# Fitting an antibody to the helical face of a bacterial ABM domain

An arginine projected from one helix of the target, a bacterial ABM domain-containing protein, at a spot where both chains of an antibody Fv met it. Around it lay leucines, glutamates and a loop phenylalanine. Nothing here was measured: every structure and outcome came from computational prediction.

Target sequence: MKWLEVIKLRSAGKDSPLLEELLLSIDKFNQRGLVEMKTFHHSALESDWSIHLHWESERPQQNGSSFGLRLAQAFKEFGLVDHSIWIEEEK

Starting Fv: VH: EVQLVQSGAEVKKPGESLNISCKASGYSFTFDFIAWVRQLPGKGLEWMGIILLTTSYTRYSPSFQGQVTISADKSISTAYLQWRSLKASDSAVYYCARDDLLDPERNLWGRGTLVTVSS VL: QSVLTQPPSVSGAPGQRVTISCAGSSSNNIGDNLVYWYQQLPGTAPKLLIYGNNDRPSGVPDRFSGSKSGTSASLAITGLQAEDEADYYCQSYGKNRPTTLVFGTGTKVTVL

Computed backbone of the complex, before any changes:
Amino acid sequence: MKWLEVIKLRSAGKDSPLLEELLLSIDKFNQRGLVEMKTFHHSALESDWSIHLHWESERPQQNGSSFGLRLAQAFKEFGLVDHSIWIEEEK
Amino acid sequence: EVQLVQSGAEVKKPGESLNISCKASGYSFTFDFIAWVRQLPGKGLEWMGIILLTTSYTRYSPSFQGQVTISADKSISTAYLQWRSLKASDSAVYYCARDDLLDPERNLWGRGTLVTVSS
Amino acid sequence: QSVLTQPPSVSGAPGQRVTISCAGSSSNNIGDNLVYWYQQLPGTAPKLLIYGNNDRPSGVPDRFSGSKSGTSASLAITGLQAEDEADYYCQSYGKNRPTTLVFGTGTKVTVL
């Protein structure tokens, strides 16, 4: 099935070299069932980021994929994290 | 192959300084944390702190802040744990571990460095 | 200071199931934080056994499993074998920033 995992970060310190290093490194991870990973910054709020993970797999029983849960954990060092799962509506 | 090679056992006296090392060999990812972990004789594991090798970003456990110094030389992929003045209570095994939250298959522990502080 | 609480020891006969609890505190509750488990065989360095609450690294048998519920986590070992006799530690994270790592008190597993 296709589903979207969204991890939003509101950074407490937007000039953190550590956060930039993390953001540059996440594209290097190869996960079974992960079709696409995109990182977005907010159009107006420099402290806000959104990471979209596009999955083709069984939906996990937890509130995120194994990789997504670890990524969200890593982001907690930098600020407030929101983690959600979205199911594509069929037309 | 990724390995963590720790410096050899040390026998020291109270008041002496010490620098022990942990060299990461092999390359896997650019986001490499090295954690230092103390194990007192017959006791459990205690997290001392972490360092990101690429930036030298460092975080200490509150129990160890000001007690030791964690540093790195990224040109040789080496992390250090340093004491200015050893105490007998510092006698322990000190482990380094690669703490890769995003790729835990790459988590790895050094063999440990035995530090003995006695008069 | 802040630690996760584990029983000092558990024991079982070969083939039995044992569980090891890992309980948080008000300052280091497990909550939304991930839980890891390490096995330390006598005289050796610890080895990662479970990550991300319930994931197994390659080479770890499926008789080892993790779970998490609220402020506690558990490691289960089914089909207990002599080589499972070791110390086991849970690990999670502190509630506050800057993020800190917190180990459990350790559990000795004895095979009868």
């Amino acid at each position: 099935m296709k589903w979207l995992e969204v991890i939003k970060l509101r950074s407490a310190g937007k000039d953190s070299p550590l956060l930039e290093e993390l953001l540059l490194s996440i594209d290097k991870f190869n996960q079974r069932g992960l079709v696409e990973m995109k990182t977005f910054h907010h159009s107006a709020l420099e402290s806000d980021w959104s990471i979209h993970l596009h999955w083709e797999s069984e939906r996990p029983q937890q509130n995120g994929s194994s990789f997504g849960l670890r990524l969200a954990q890593a982001f907690k060092e930098f600020g407030l994290v929101d983690h959600s799962i979205w199911i594509e509506e069929e037309k | 192959e990724v390995q963590l090679v720790q410096s050899g056992a040390e026998v020291k006296k109270p008041g002496e300084s010490l620098n022990i090392s942990c060299k990461a060999s092999g390359y896997s990812f650019t986001f490499d944390f090295i954690a230092w972990v103390r194990q007192l004789p017959g006791k459990g594991l205690e997290w001392m702190g972490i360092i990101l090798l690429t930036t030298s970003y460092t975080r200490y456990s509150p129990s160890f802040q000001g007690q030791v110094t964690i540093s790195a030389d990224k040109s040789i992929s080496t992390a250090y744990l340093q004491w200015r003045s050893l105490k007998a209570s510092d006698s322990a095994v000190y482990y380094c571990a690669r703490d890769d939250l995003l790729d835990p298959e790459r988590n790895l522990w050094g063999r440990g460095t035995l530090v003995t502080v006695s008069s | 200071q802040s630690v996760l609480t584990q029983p000092p020891s558990v024991s079982g006969a070969p083939g039995q199931r044992v569980t090891i609890s890992c309980a948080g505190s008000s300052s280091n509750n497990i909550g939304d934080n991930l839980v890891y488990w390490y096995q330390q065989l006598p005289g050796t360095a610890p080895k990662l056994l479970i990550y991300g609450n319930n994931d197994r690294p390659s080479g770890v048998p499926d008789r080892f499993s993790g779970s998490k519920s609220g402020t506690s986590a558990s490691l289960a070992i089914t089909g207990l074998q002599a080589e499972d006799e070791a110390d086991y530690y849970c690990q999670s994270y502190g509630k506050n920033r800057p993020t800190t790592l917190v180990f459990g008190t350790g559990t000795k597993v004895t095979v009868l």

Numbering runs sequentially along each chain. H: and L: mark the antibody's heavy and light chains, and unprefixed residues belong to the target. Each variant was built on, and compared with, the best design so far, called the working design.

## The Leu18 patch and the rim of the site

H:p.Phe31Tyr/H:p.Tyr57Phe/L:p.Gly52Glu was predicted to be neutral. In CDR-H1, H:Tyr31 covered Leu18, Glu21 and Leu22 as phenylalanine had. In CDR-H2, H:Phe57 stayed on Leu18 but lacked the hydroxyl that had bonded to Glu77. L:Glu52 added a salt bridge to Arg70, yet the pose shifted and H:Leu102 left Leu22 and Leu71, so gains and losses may have cancelled.

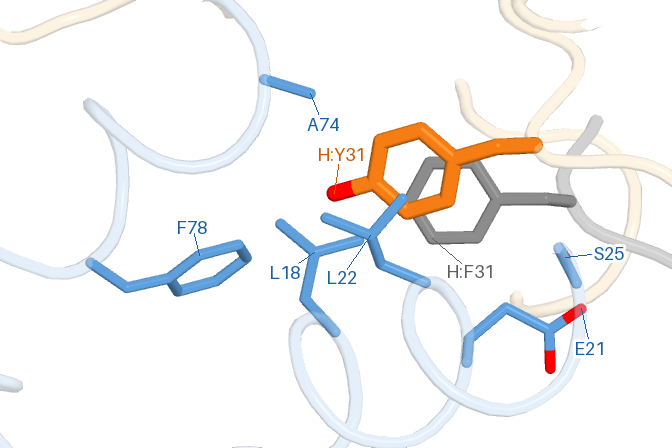
H:p.Phe31Tyr near Leu18, Glu21 and Leu22, with the old side chain gray, the new one orange and target residues blue. Each close-up shows one of several predicted models, with close polar atoms joined by dashes; the discussion ignores those that don't recur across predictions.

H:p.Thr54Asn/L:p.Tyr51Glu underperformed in silico. H:Asn54 formed a hydrogen bond with Glu21, which threonine had only grazed. Framework residue L:Tyr51 had lain against Arg70, and glutamate offered a salt bridge instead. An exposed charge pair may be a poor substitute for a ring supporting arginine's long side chain.

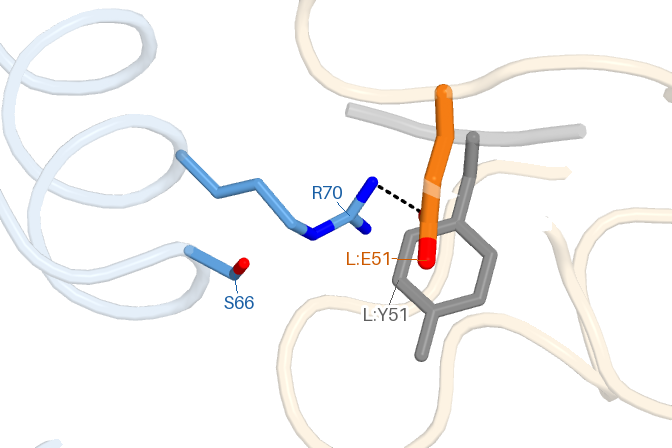
L:p.Tyr51Glu beside Ser66 and Arg70.

H:p.Tyr57Phe/H:p.Asp100Asn was a better predicted binder and became the working design. H:Phe57 again kept Leu18 and gave up the bond to Glu77. In CDR-H3, H:Asn100 brushed the target's Phe29, where aspartate had made no stable contact, and H:Thr30 settled against Ser25, Lys28 and Phe29. Removing a charge near that ring may have helped, though neither replacement was tested alone.

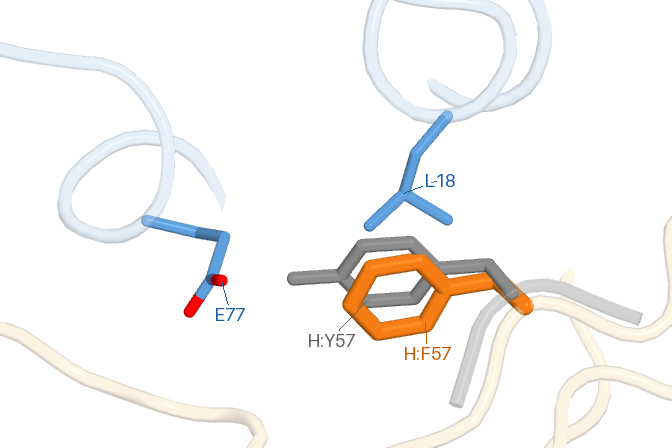
H:p.Tyr57Phe with Leu18 and Glu77.

With H:p.Phe33Asp/L:p.Asn53Tyr, computed binding went down sharply. H:Phe33 had rested on Leu18, whereas the short, charged aspartate made no lasting contact. L:Tyr53 traded a hydrogen bond to Gln62 for packing against Gln62 and Leu69. Stripping nonpolar cover from Leu18 was a plausible cause.

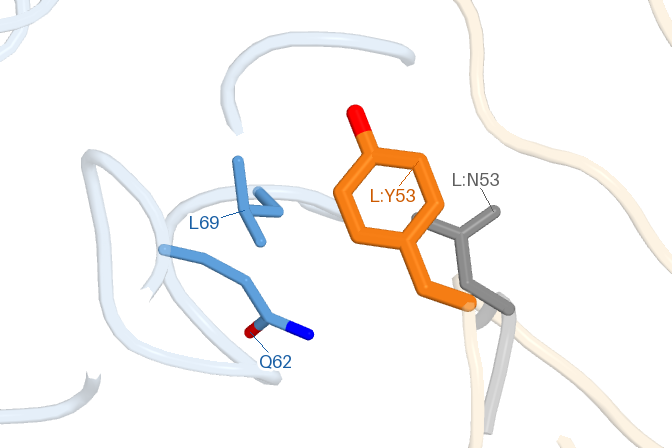
L:p.Asn53Tyr next to Gln62 and Leu69.

## CDR-H3 and its aromatic neighbours

H:p.Leu102Ile/H:p.Asp103Gly was far inferior by the score. H:Ile102 kept Leu22 and Phe29 and exchanged Ser25 for Ile26 and Leu71. H:Gly103 bonded to Arg70 through its backbone but no longer lay on Phe29, while H:Pro104 moved from Arg70 to Phe29. A side chain branched close to the backbone, next to a flexible glycine, may have unsettled the loop.

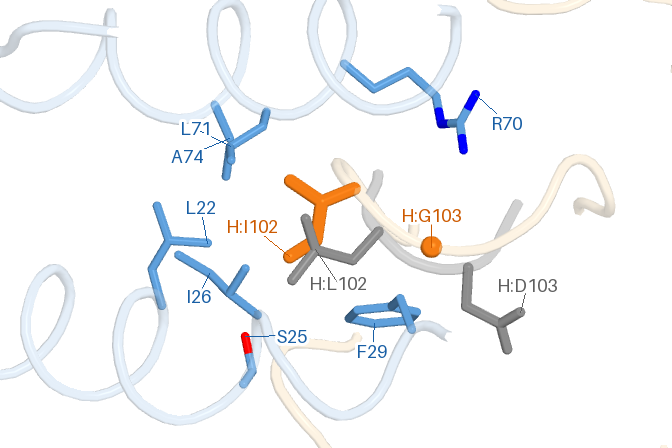
H:p.Leu102Ile/H:p.Asp103Gly among Leu22, Ile26, Phe29, Arg70 and Leu71.

H:p.Thr30Tyr/H:p.Asp103Asn left computed binding about level and was not kept. H:Tyr30 retained threonine's contacts with Lys28 and Phe29 but lost Ser25. H:Asn103 lay on Phe29 just as aspartate had, suggesting that this contact did not need a charge.

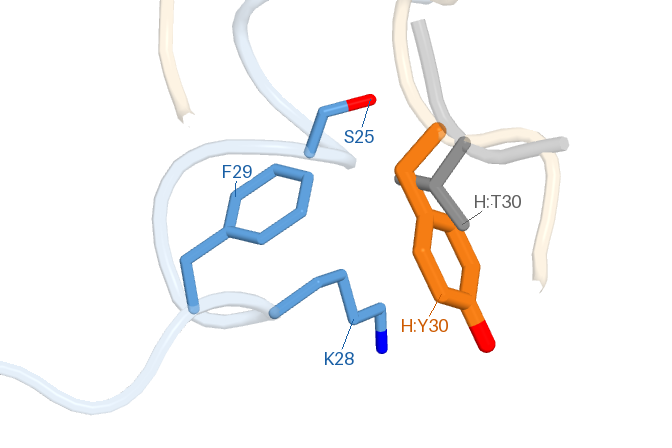
H:p.Thr30Tyr by Ser25, Lys28 and Phe29.

H:p.Phe57Tyr/L:p.Asn53Ser/L:p.Tyr93Phe performed much like the working design in silico. The restored H:Tyr57 touched Leu18 without regaining its bond to Glu77. L:Ser53 lost the hydrogen bond to Gln62, and L:Phe93 in CDR-L3 still met Gln73. Neither tyrosine hydroxyl, nor the Gln62 bond, seemed essential.

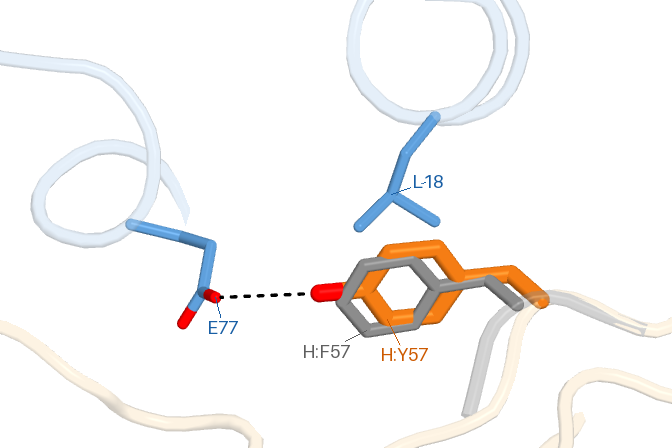
H:p.Phe57Tyr with Leu18 and Glu77.

H:p.Phe31Tyr/H:p.Asp99Ile was predicted to be beneficial, and both replacements were carried forward. H:Tyr31 preserved the contacts with Leu18, Glu21 and Leu22, and neither residue at H:99 steadily touched the target. Nearby, H:Asn100 closed onto Phe29, and the backbone bond to Arg70 passed from H:Leu101 to H:Leu102. Isoleucine may have reshaped CDR-H3 from its base, but the direct contacts did not explain the gain.

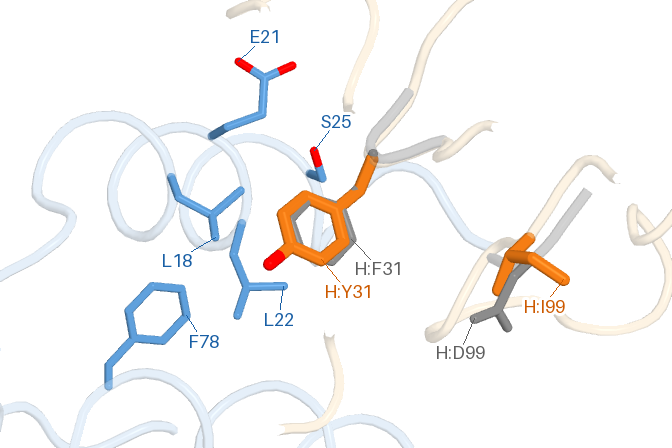
H:p.Phe31Tyr/H:p.Asp99Ile with Leu18, Glu21, Leu22, Ser25 and Phe78.

L:p.Asn54Arg/L:p.Tyr93Leu was neither a better nor a poorer predicted binder. L:Arg54 only skimmed Gln62, where asparagine had had no stable partner. L:Leu93 took over the packing against Gln73, so an aromatic ring appeared optional there.

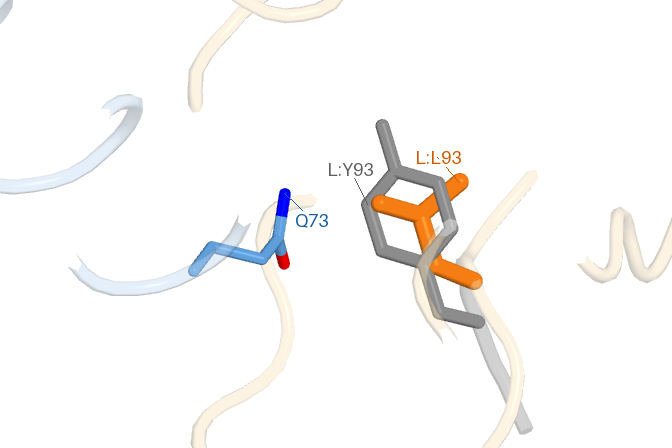
L:p.Tyr93Leu beside Gln73.

H:p.Thr54Leu/H:p.Leu102Phe underperformed by a wide margin in silico. H:Leu54 still touched Glu21 but could not hydrogen-bond to it as threonine now did. H:Phe102 kept leucine's contacts with Leu22, Phe29, Arg70 and Leu71 and added Ala74, while H:Asn100 lost Phe29. The larger ring may have crowded the groove between the helices, although the lost polar bond could also have mattered.

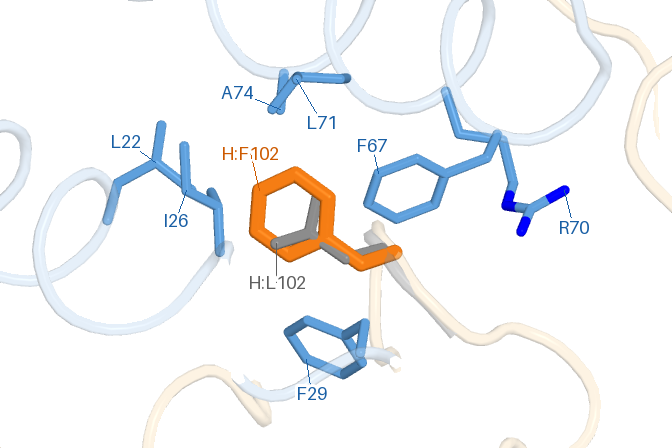
H:p.Leu102Phe among Leu22, Phe29, Arg70, Leu71 and Ala74.

## Around Glu21

Computed binding went up with H:p.Phe29Arg/H:p.Leu52Tyr/H:p.Leu101Ile, which became the working design. H:Phe29 had made no steady contact, but H:Arg29 formed a salt bridge with Glu21. Leucine at H:52 had merely leaned on Glu21, whereas tyrosine hydrogen-bonded to it and also covered Leu18. H:Ile101 kept Ala74 and added Gln73 and a backbone bond to Arg70. Long hydrogen-bond donors seemed to suit an acid bordering a nonpolar patch, though the credit could not be divided.

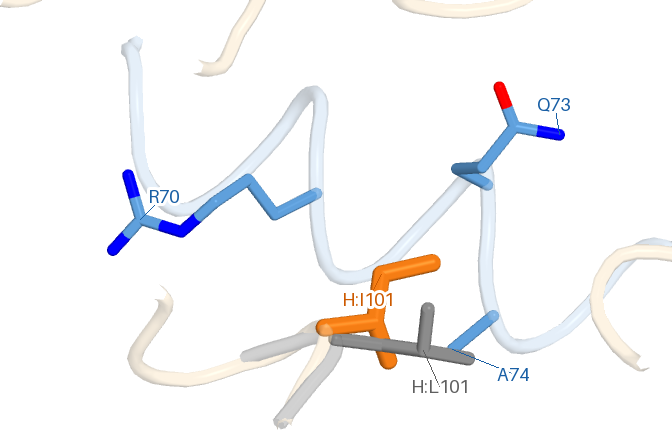
H:p.Leu101Ile against Arg70, Gln73 and Ala74.

H:p.Thr55Lys/L:p.Tyr51Glu/L:p.Asp55Tyr was inferior by the score. H:Lys55 touched Glu21 as threonine had, without forming a salt bridge. L:Tyr55 in CDR-L2 replaced a hydrogen bond to Ser66 with simple packing. L:Glu51 again swapped ring contact with Arg70 for a charge pair, adding to the suspicion that tyrosine suited this spot better.

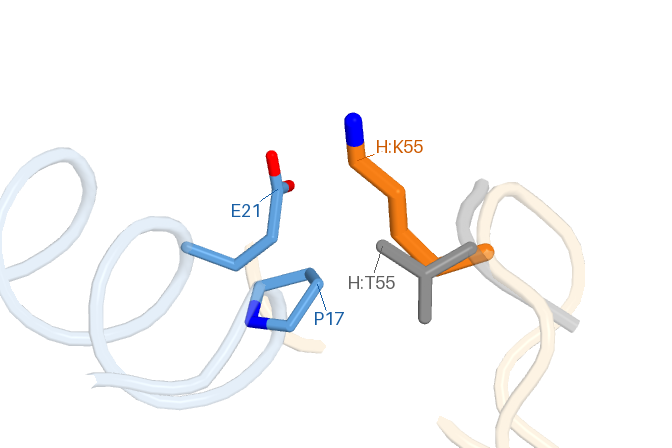
H:p.Thr55Lys near Pro17 and Glu21.

H:p.Arg29Ser/H:p.Thr54Ser/L:p.Asp32Gly was a poorer predicted binder. H:Ser29 fell short of Glu21, and H:Thr30 lost Lys28 and Phe29. H:Ser54 remained marginal to Glu21, and L:Gly32 kept the backbone bond to Lys76. The missing arginine salt bridge was the most evident candidate for the decline.

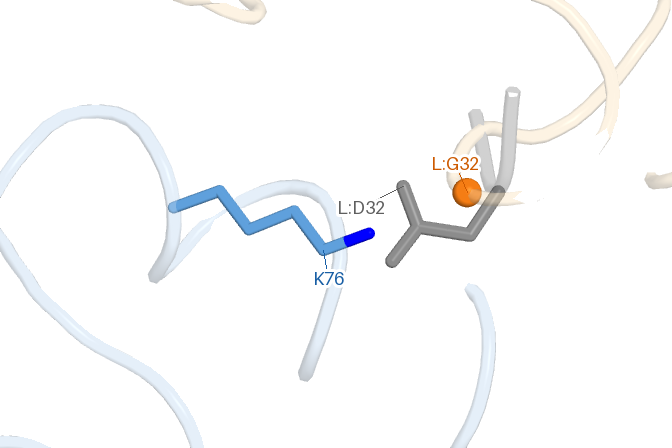
L:p.Asp32Gly beside Lys76.

## From Gln73 and Lys76 across to CDR-H1

L:p.Asp32Met/L:p.Asn33Leu was predicted to be strongly deleterious. These CDR-L1 positions had hydrogen-bonded to Lys76 and Gln73, respectively. Afterwards L:Met32 lay against Asn63, L:Leu33 had no stable partner, and even the distant bridge from H:Arg29 to Glu21 was gone. Nonpolar side chains probably fitted this polar stretch badly enough to disturb the whole interface.

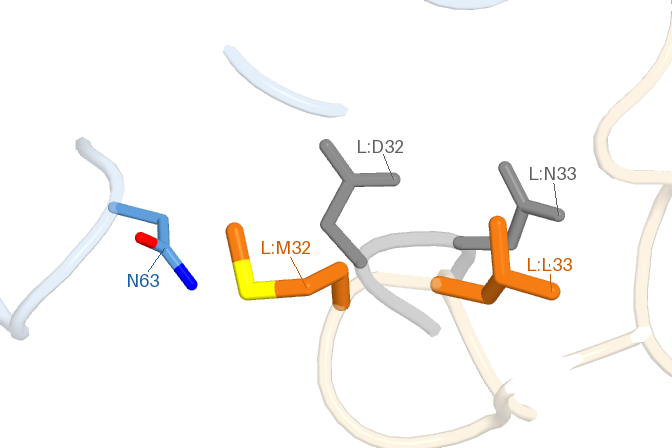
L:p.Asp32Met/L:p.Asn33Leu near Asn63, with the old binder laid onto the new pose.

Computed binding fell with H:p.Asp103Val/L:p.Asp32Glu. H:Val103 still touched Phe29, and L:Glu32 retained the backbone bond to Lys76, so the local contacts offered little explanation. Elsewhere, H:Arg29 lost Glu21 and H:Thr30 lost Lys28, hinting at an indirect cost.

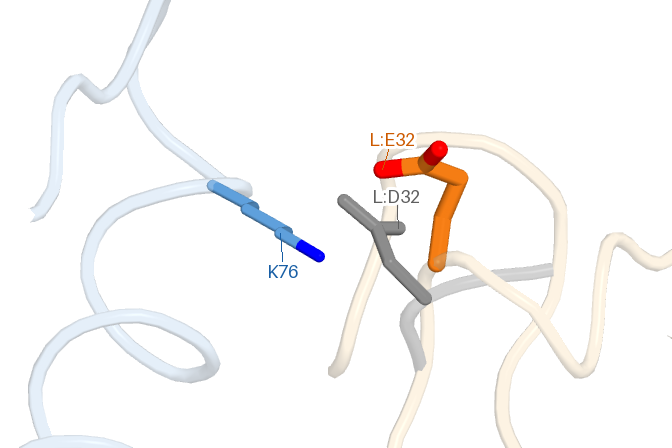
L:p.Asp32Glu beside Lys76.

H:p.Thr54His/L:p.Pro98Leu/L:p.Thr99Ser underperformed in silico. H:His54 made fuller contact with Glu21 than threonine had. In CDR-L3, L:Pro98 had spanned Gln73, Ala74, Lys76 and Glu77, but leucine missed Gln73. L:Ser99 kept the hydrogen bonds to Glu77 while losing threonine's packing. Proline's rigidity and threonine's methyl group may have helped seat this loop.

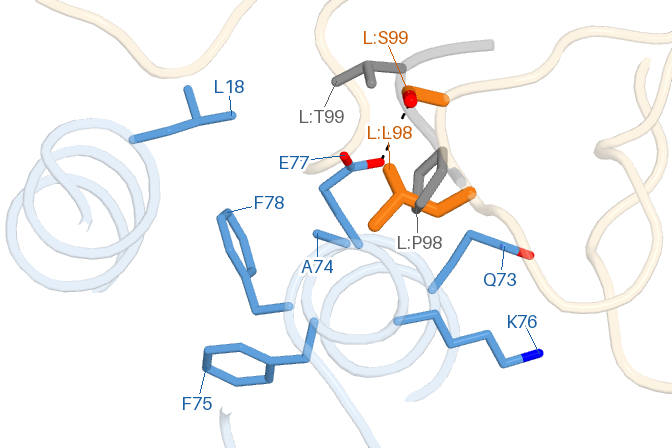
L:p.Pro98Leu/L:p.Thr99Ser along Gln73, Ala74, Lys76 and Glu77.

H:p.Tyr31Gln/H:p.Tyr52Leu was predicted to be deleterious. H:Gln31 hydrogen-bonded to Glu21 and kept Leu22 but left Leu18. H:Leu52 held only Leu18, losing tyrosine's hold on Glu21, and the H:Arg29 salt bridge disappeared too. The broad rings apparently served the leucine and the neighbouring acid together better than these smaller side chains did.

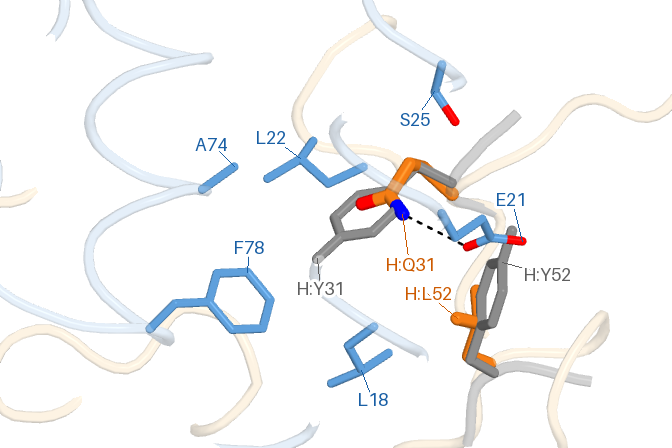
H:p.Tyr31Gln/H:p.Tyr52Leu around Leu18, Glu21 and Leu22.

H:p.Thr54Arg/L:p.Pro98Leu was a poorer predicted binder. H:Arg54 turned a marginal contact with Glu21 into a salt bridge, but H:Arg29 lost its own, suggesting competition for the same carboxylate. L:Leu98 kept Ala74 and bonded to Glu77 through its backbone, giving up proline's contacts with Gln73 and Lys76.

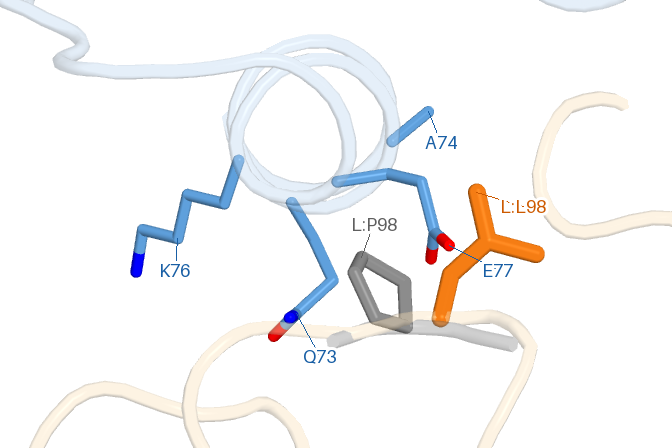
L:p.Pro98Leu with Gln73, Ala74, Lys76 and Glu77.

## The whole interface

The best design carried H:p.Phe29Arg/H:p.Phe31Tyr/H:p.Leu52Tyr/H:p.Tyr57Phe/H:p.Asp99Ile/H:p.Asp100Asn/H:p.Leu101Ile, with the light chain unchanged. It was a far better predicted binder than the starting Fv, and its interface was modelled with confidence.

Final Fv: VH: EVQLVQSGAEVKKPGESLNISCKASGYSRTYDFIAWVRQLPGKGLEWMGIIYLTTSFTRYSPSFQGQVTISADKSISTAYLQWRSLKASDSAVYYCARINILDPERNLWGRGTLVTVSS VL: QSVLTQPPSVSGAPGQRVTISCAGSSSNNIGDNLVYWYQQLPGTAPKLLIYGNNDRPSGVPDRFSGSKSGTSASLAITGLQAEDEADYYCQSYGKNRPTTLVFGTGTKVTVL

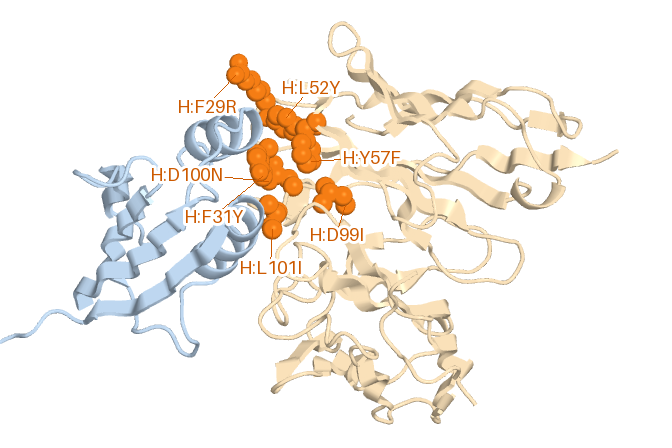
The final complex, with the target pale blue, the binder pale orange and side chains that differ from the start as orange spheres.

Because replacements always came in groups, the preferences of single positions remained inferences. The predictions favored aromatic rings at H:31, H:33, H:52 and H:57 over Leu18, with Glu21 met by H:Arg29 and the H:Tyr52 hydroxyl. In CDR-H3, they favored uncharged residues at H:99 and H:100, an aliphatic side chain at H:101, leucine at H:102 between Leu22, Phe29 and Leu71, and aspartate or asparagine at H:103. On the light chain, they favored L:Tyr51 against Arg70, the small polar L:Asp32 and L:Asn33 by Lys76 and Gln73, and L:Pro98 and L:Thr99 beside Glu77.

The predictions weighed against trading the rings at H:33 or L:51 for acids, making CDR-L1 greasy, and altering the shape of H:Leu102. Every variant that replaced H:Thr54 also fared worse, even with a new bond to Glu21. An added polar contact was generally not worth the loss of packing or of an established salt bridge.